The target is an antibiotic biosynthesis monooxygenase from Pseudomonas.

Target sequence: MLINAVSTLEIEIAEGNVSALRCCVANYISRFEKLPGCLAYGLTNSALHSNLWLLSGYWENKEAMRAHFIASEFNALIWMIGRRSLGVRFASYFPHTGGEA

Starting nanobody, numbered sequentially along the chain: EVQLVESGGGLVQPGRSLTLSCAASGFTFDGYFSGWYRQAPGKQRELVAAILLENTNYADSVKGRFTISRDNAKNSIYLQMNSLRPEDTALYYCARSGDRGDGGFGYVWGQGTQVTVSS

Folding the sequences together gives this model.
């Protein structure tokens, strides 16, 4: 198992509806983790700031990750979270290639 | 200093089109959930259209009539509004979520641009 791309969504959640939103996101995660090229997909939160969530995907390659980003279900998730959150920031990461740098 | 500046609002007749523009300074739209919101008199502010990466989304009331886009070279987002209706009358705001540039996390808002659709 080799991770060649990581996607993150940092999400700041307003107090009060954390449990309901977590349940909705969990349904998307269970589908996304089965996507072609997806090695893992999970939701974590900051140890110090429970209203700051990190939604992470781990991918075999960039192509699988990119296909996910343009898919209608990812688009639906973004709309749902964006409407119900204080902020959303996307980032992607690739393996450290010290020899190639 | 982080700023968003909207333009392109005005008075138009039903069925006509307008293009709203939003220019950012001090930060970028790329990688952040961004969009257009509107607030009609006596109503709550509502999200009309949003963009993150290549994903665009719309409120049901504007699907098929409005199109959001982003130009990273100009650090701007746009809202093309076609087939305008009186119910689209509102103050339109541009917003970007995420890092505000002041150390906080949340939305940065523009001042708004008025769109009035009247026969």
């Amino acid at each position: 198992m080799l991770i060649n791309a990581v996607s993150t969504l940092e999400i700041e959640i307003a107090e009060g509806n954390v449990s309901a939103l977590r349940c909705c996101v969990a349904n998307y995660i269970s589908r996304f983790e089965k996507l072609p090229g997806c090695l893992a997909y999970g939701l974590t939160n900051s140890a110090l700031h429970s209203n700051l969530w990190l939604l992470s995907g781990y991918w075999e390659n960039k192509e699988a990750m990119r296909a996910h980003f343009i898919a209608s279900e990812f688009n639906a998730l973004i709309w749902m979270i964006g409407r119900r959150s204080l902020g959303v920031r996307f980032a992607s990461y690739f393996p450290h290639t010290g020899g190639e740098a | 200093e982080v700023q968003l500046v909207e333009s392109g609002g005005g008075l138009v007749q039903p069925g006509r089109s307008l293009t709203l523009s939003c220019a950012a300074s001090g930060f970028t739209f790329d990688g952040y959930f961004s969009g257009w919101y509107r607030q009609a008199p006596g109503k709550q502010r509502e999200l009309v259209a949003a963009i993150l990466l290549e994903n665009t989304n719309y409120a049901d009331s504007v699907k098929g009539r409005f199109t959001i886009s982003r130009d990273n070279a100009k650090n701007s987002i746009y809202l093309q509004m076609n087939s305008l209706r009186p119910e689209d009358t509102a103050l339109y705001y541009c917003a970007r979520s995420g890092d505000r540039g002041d150390g906080g996390f949340g939305y940065v808002w523009g001042q708004g641009t008025q769109v009035t659709v009247s026969s």

All structures and binding outcomes here are computed predictions, not measurements.

## Mutant 1: all three CDRs

Following Phe33Val+Leu53Gln+Asn57Tyr+Gly106Tyr, the binder is predicted to bind far more weakly than the starting design, which remains the reference, or best design so far. In the reference, Phe33 lies against target Ile78, Gly82 and Val88, and Leu53 against target Phe69 and Phe90. Binder Asn57 hydrogen-bonds to target Asn75, while Gly106 hardly reaches the target. Lost hydrophobic contact is a plausible cause, but the mutant cannot be placed reliably and no replacement can be singled out.

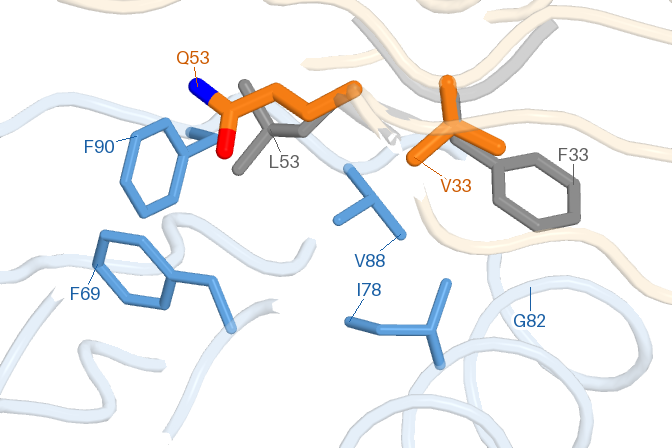
Phe33Val+Leu53Gln overlaid on the reference pose, with old side chains gray, new ones orange, and target Phe69, Ile78, Val88 and Phe90 blue. In every panel, a dashed line is a polar contact in that particular model; the text counts only contacts that most of the models share.

## Mutant 2: position 55

If Asn55Tyr goes ahead, the reference is expected to remain the better binder. In CDR2, Asn55 hydrogen-bonds to the backbone of target Phe69 and rests against target Asn75. Tyrosine trades both for nonpolar contact with Phe69, suggesting that a small polar group suits this site better.

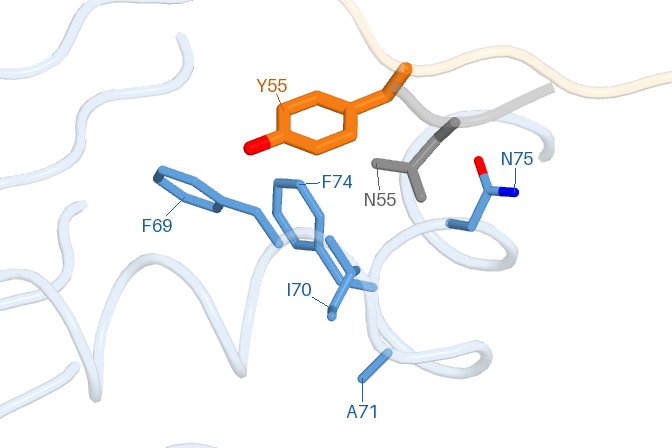
Asn55Tyr beside target Phe69, Phe74 and Asn75.

## Mutant 3: three tyrosines and an alanine

Next to the reference, Tyr32Trp+Ala50Val+Tyr58Met+Tyr107Leu binds far worse in the prediction. Originally, binder Tyr32 hydrogen-bonds to target Arg89, Ala50 sits against target Trp79, Tyr58 grazes that ring, and Tyr107 meets target Gly82 and Leu86. No dependable model of the new complex emerges, so the cause is unresolved.

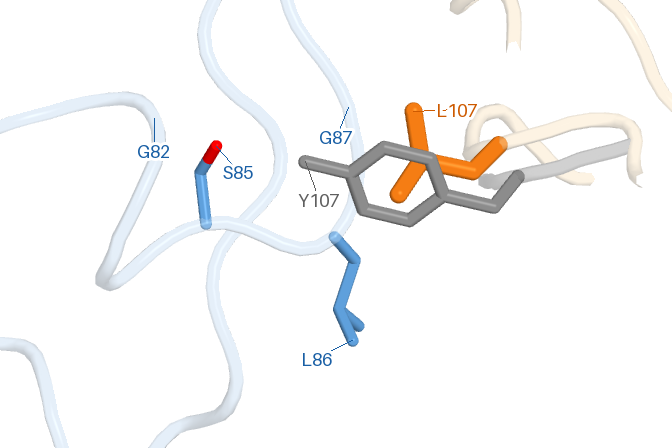
Tyr107Leu near target Gly82 and Leu86.

## Mutant 4: position 107

Following Tyr107Phe, the modelled complex shows impaired binding. Without its hydroxyl, this CDR3 residue loses a hydrogen bond to the backbone of target Gly82 and only brushes target Ser85 and Leu86. These losses may contribute without being the whole explanation.

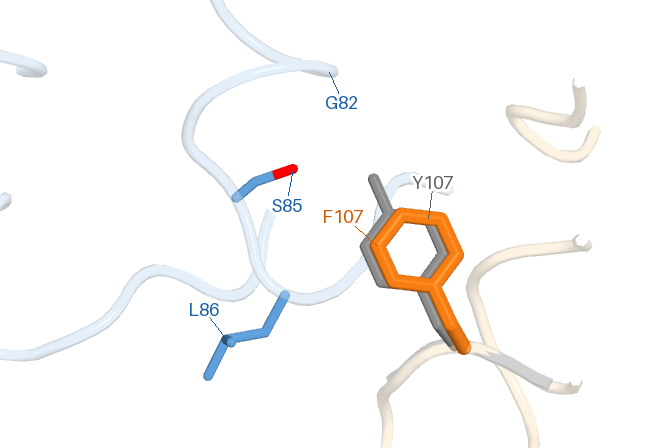
Tyr107Phe with target Gly82, Ser85 and Leu86.

## Mutant 5: position 104

With Gly104Phe, the binder is predicted to bind more strongly, and it becomes the reference. The CDR3 glycine has no lasting contact, whereas the ring reaches target Glu12, His49 and Leu52, probably burying unused surface. Other contacts shift too: binder Asn55 hydrogen-bonds to target Asn75 instead of Phe69, and binder Tyr107 loses its bond to target Gly82.

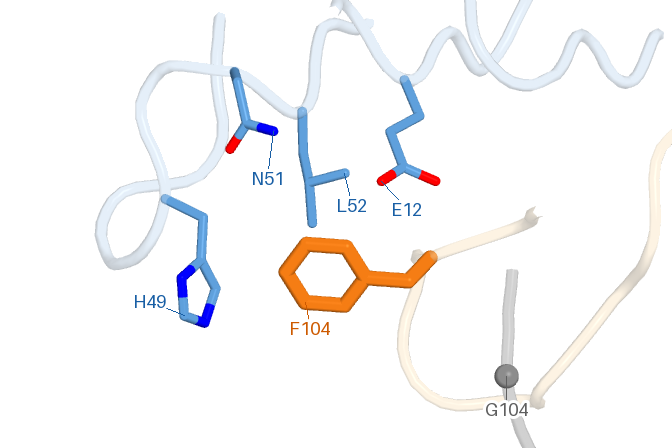
Gly104Phe near target Glu12, His49 and Leu52, with the old binder overlaid on the new pose.

## Mutant 6: positions 31, 58, 97 and 103

Should Gly31Trp+Tyr58Met+Ser97His+Gly103Val go ahead, the reference is predicted to be much the better binder. Binder Gly31 and Ser97 hydrogen-bond to the backbone of a target strand, at Phe90 and Val88 respectively; the other two positions make only glancing contact. Large side chains may crowd that strand, although the mutant has no trustworthy pose to confirm it.

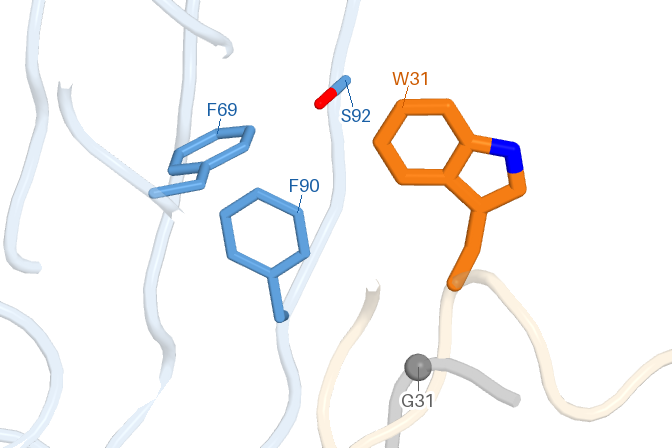
Gly31Trp beside target Phe69, Phe90 and Ser92.

## Mutant 7: position 107 alongside Phe104

Compared with the reference, which now carries Phe104, Tyr107Phe is predicted to bind worse. The phenylalanine keeps tyrosine's contact with target Leu86, adds a backbone hydrogen bond to it and reaches target Gly87, while binder Asn55 leaves target Ile78. The bond to target Gly82 is already absent from the reference, so the contacts do not readily explain this result.

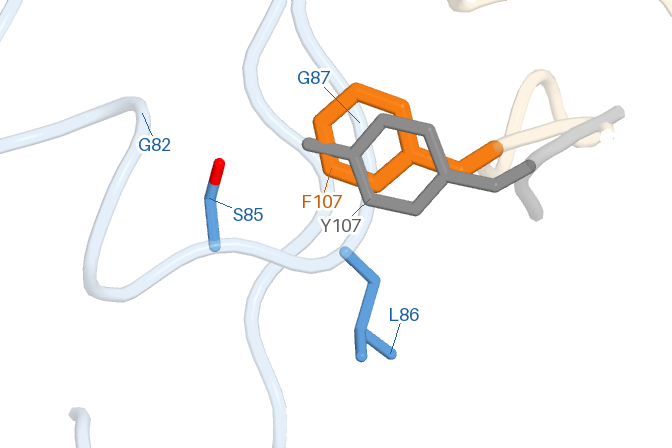
Tyr107Phe near target Leu86 and Gly87.

## Mutant 8: positions 31, 52, 103 and 107

Following Gly31Asn+Leu52Phe+Gly103Arg+Tyr107Leu, the complex shows improved predicted binding, and all four replacements enter the reference. Where binder Leu52 meets target Ile78, phenylalanine fills a hydrophobic pocket lined by target Leu9, Phe74, Ile78, Val88 and Phe90. Binder Arg103, replacing a barely engaged glycine, forms a salt bridge with target Glu12 and a hydrogen bond to target His49. Binder Asn31 keeps the backbone bond to target Phe90 and also leans on that residue, while Leu107 has no persistent contact. Pocket filling is an attractive explanation, but no replacement is isolated here.

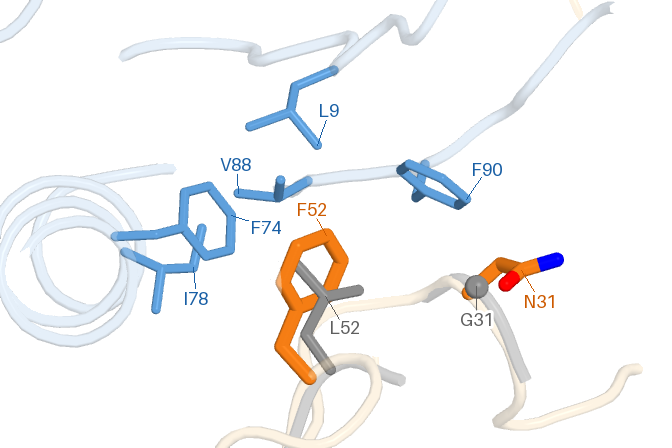
Leu52Phe+Gly31Asn with target Leu9, Phe74, Ile78, Val88 and Phe90.

## Mutant 9: position 100

After Arg100Lys, the binder is expected to bind more weakly. Neither residue at this CDR3 position holds onto the target. Contacts come and go elsewhere, with binder Phe33 leaving target Val88, for example, so the effect may be indirect.

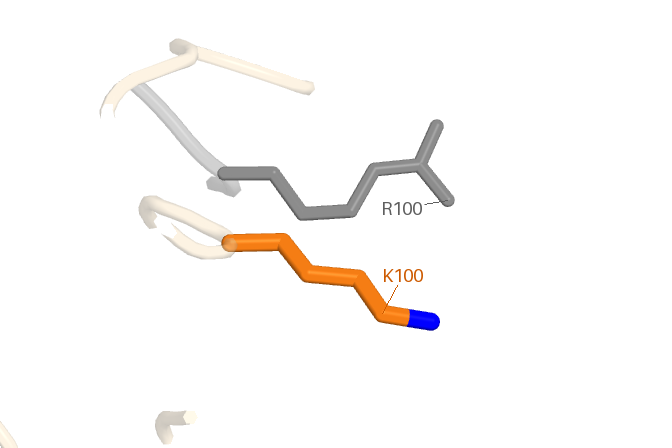
Arg100Lys, with no target residue close enough to draw.

## Mutant 10: position 104 revisited

If Phe104Gly is made, the reference is predicted to stay the better binder. Binder Phe104 now spans target Glu12 and Leu86 through Arg89, and its backbone hydrogen-bonds to Glu12. Glycine retains only faint contact, and neighbouring Arg103 loses its salt bridge. The ring seems both to cover the target strand and to organise CDR3.

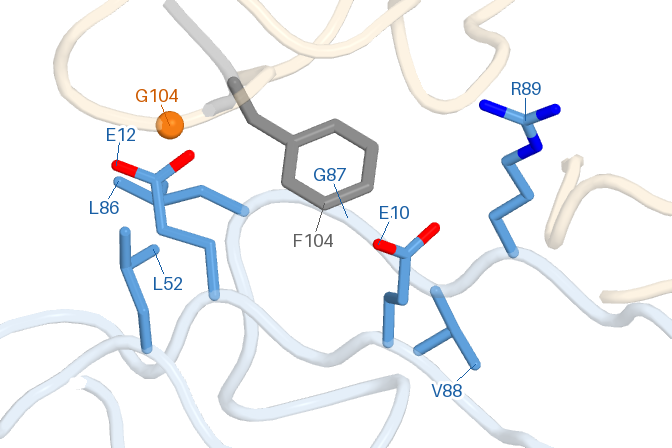
Phe104Gly with target Glu12 and Leu86 through Arg89.

## Mutant 11: position 54

Next to the reference, Glu54Gln binds about equally well in the model and is not kept. Both side chains at this CDR2 position rest on target Ile70, a contact unlikely to need a charge.

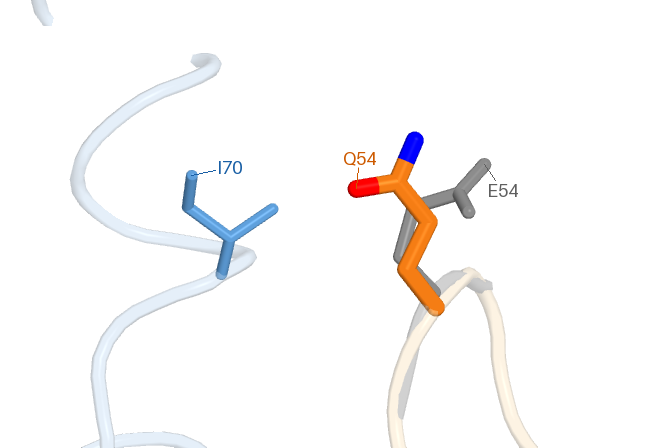
Glu54Gln beside target Ile70.

## Mutant 12: position 97

Following Ser97Gly, computed binding improves, and this mutant becomes the reference. The CDR3 serine by now only skims target Leu86, Gly87 and Val88, and glycine skims the first two. No new contact explains the gain; glycine may relieve crowding or allow a more comfortable loop conformation.

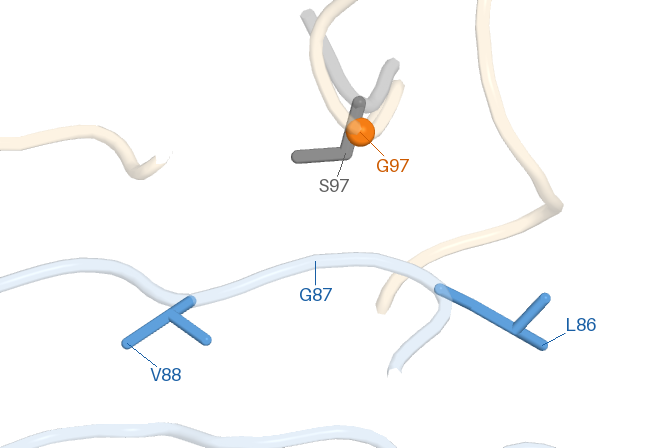
Ser97Gly near target Leu86, Gly87 and Val88.

## Mutant 13: position 54 revisited

With Glu54Ser, the binder is predicted to bind about as strongly as before, and the reference stands. Glutamate here only grazes target Ile70, and serine grazes target Phe69 and Ile70, consistent with a peripheral position.

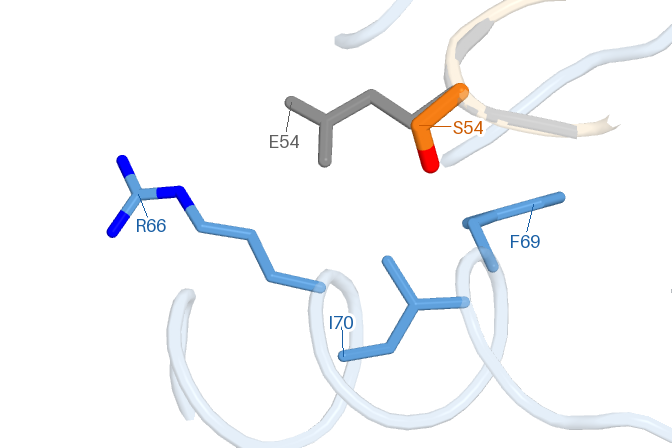
Glu54Ser with target Arg66, Phe69 and Ile70.

## Mutant 14: positions 31, 32, 52 and 97

If Asn31Gln+Tyr32Leu+Phe52Met+Gly97Ala goes ahead, the reference is expected to be the better binder by far. Binder Asn31, Tyr32 and Gly97 line the target strand from Leu86 to Phe90, and binder Phe52 occupies the hydrophobic pocket. Removing aromatic rings while enlarging small residues may spoil the fit, but the mutant's placement is too uncertain to tell.

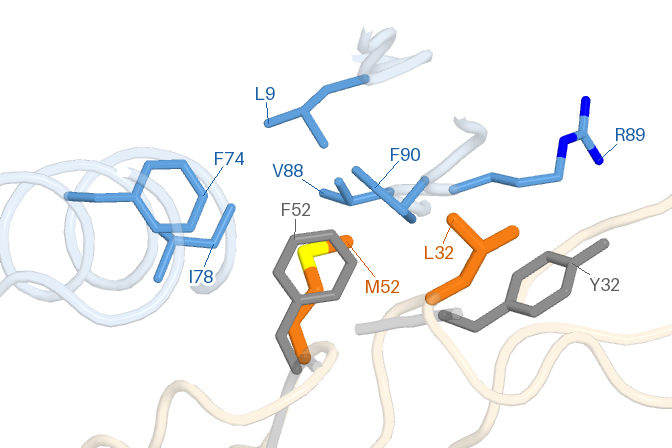
Phe52Met+Tyr32Leu overlaid on the reference pose, near target Phe74, Ile78, Arg89 and Phe90.

## Mutant 15: positions 33, 55, 101 and 104

Set against the reference, Phe33Asp+Asn55Phe+Gly101Trp+Phe104Tyr is predicted to bind far worse, with no reliable bound arrangement. Binder Asp33 would put a charge against hydrophobic target Ile78 and Val88, and Phe55 lacks the amide that bonds to target Phe69. Either could be costly, as could added bulk at binder positions 101 and 104, near target Arg89.

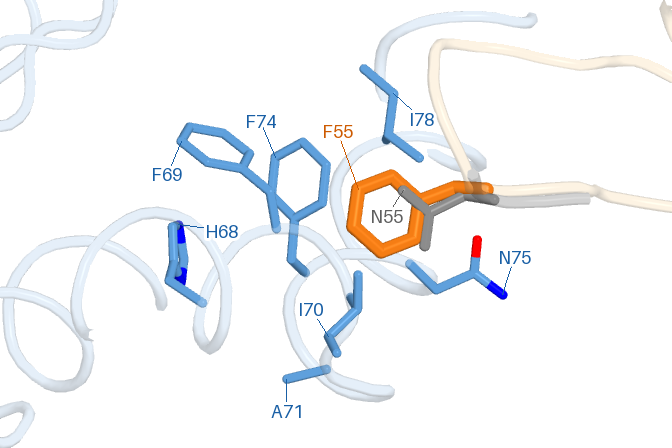
Asn55Phe overlaid on the reference pose, near target Phe69, Phe74 and Asn75.

## Mutant 16: CDR1 and CDR3

Following Asn31Gly+Gly101Ser+Phe104Gly+Leu107Phe, the modelled complex shows greatly impaired binding. Binder Gly31 keeps only the backbone bond to target Phe90, Ser101 loses a faint contact with target Arg89, and Gly104 gives up the strand. Closer contact between binder Phe107 and target Leu86 does not compensate. Phe104Gly, unfavorable alone in mutant 10, probably explains part of the drop.

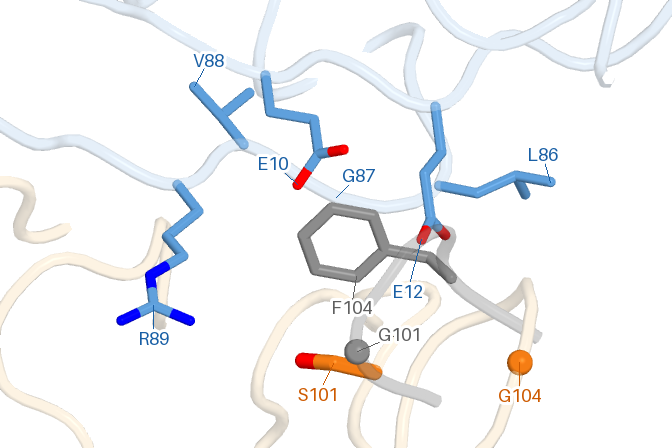
Phe104Gly+Gly101Ser with target Glu12 and Leu86 through Arg89.

## Mutant 17: position 103

After Arg103Trp, predicted binding is about as strong as before, and the reference keeps arginine. Tryptophan preserves contact with target Leu52 but forfeits the salt bridge to target Glu12 and the hydrogen bond to target His49. Those polar links appear dispensable, or else the large ring offsets their loss.

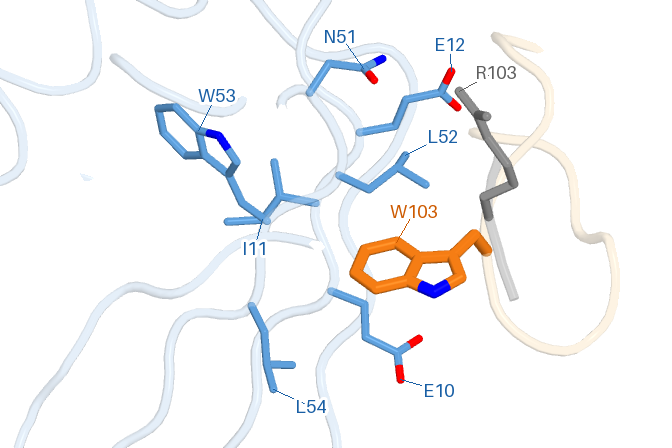
Arg103Trp near target Glu12, Asn51 and Leu52.

## Mutant 18: position 31

Should Asn31Trp go ahead, the reference is predicted to be far the better binder. In CDR1, Asn31 nestles against target Phe90 and pairs with its backbone, whereas the tryptophan mutant cannot be positioned with confidence. There is probably too little room for the ring, which also fits mutant 6.

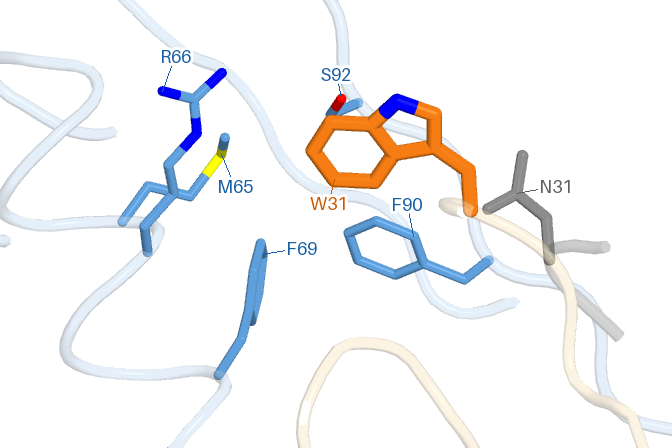
Asn31Trp beside target Phe69, Phe90 and Ser92.

## The resulting design and the target's preferences

Mutant 12 is the overall best. It carries Gly31Asn+Leu52Phe+Ser97Gly+Gly103Arg+Gly104Phe+Tyr107Leu and is predicted to bind far better than the start, with a confidently modelled interface.

Final sequence: EVQLVESGGGLVQPGRSLTLSCAASGFTFDNYFSGWYRQAPGKQRELVAAIFLENTNYADSVKGRFTISRDNAKNSIYLQMNSLRPEDTALYYCARGGDRGDRFFGLVWGQGTQVTVSS

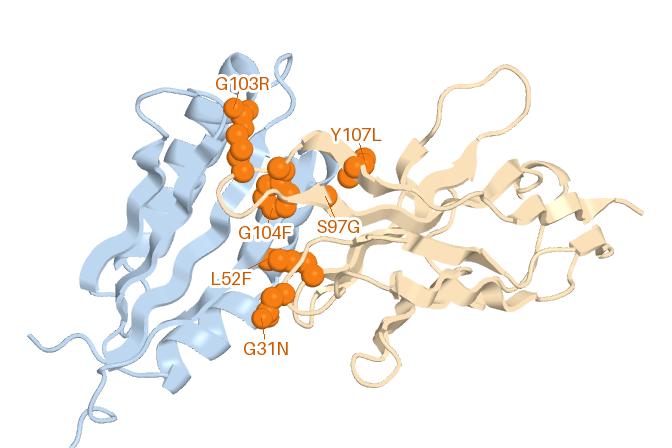
The whole final complex, with the target pale blue, the binder pale orange and side chains that differ from the start as orange spheres.

The predictions favor aromatic side chains at binder positions 33, 52 and 104. Phe33 and Phe52 cover the hydrophobic surface around target Ile78 and Val88, while Phe104 spans target Glu12 and the strand from Leu86 to Arg89. Of these, only Phe104 is supported by single replacements.

They also favor compact residues beside that strand: glycine at binder position 97 and a small residue such as asparagine at 31, with the backbones of 31 and 33 bonded to target Phe90 and Val88. Along the target helices, the best model keeps binder Asn55, Thr56 and Asn57 hydrogen-bonded to target Phe69 or Asn75, and binder Leu47 and Ala50 against target Trp79. Binder Tyr32 and Asp99 engage target Arg89, the latter through a salt bridge.

Binder position 54 tolerates glutamine or serine, and 103 tolerates tryptophan. The predictions argue against tryptophan at 31, tyrosine at 55, lysine at 100, glycine at 104 and phenylalanine in place of Tyr107, and, less certainly, against removing the rings at 32, 33 and 52.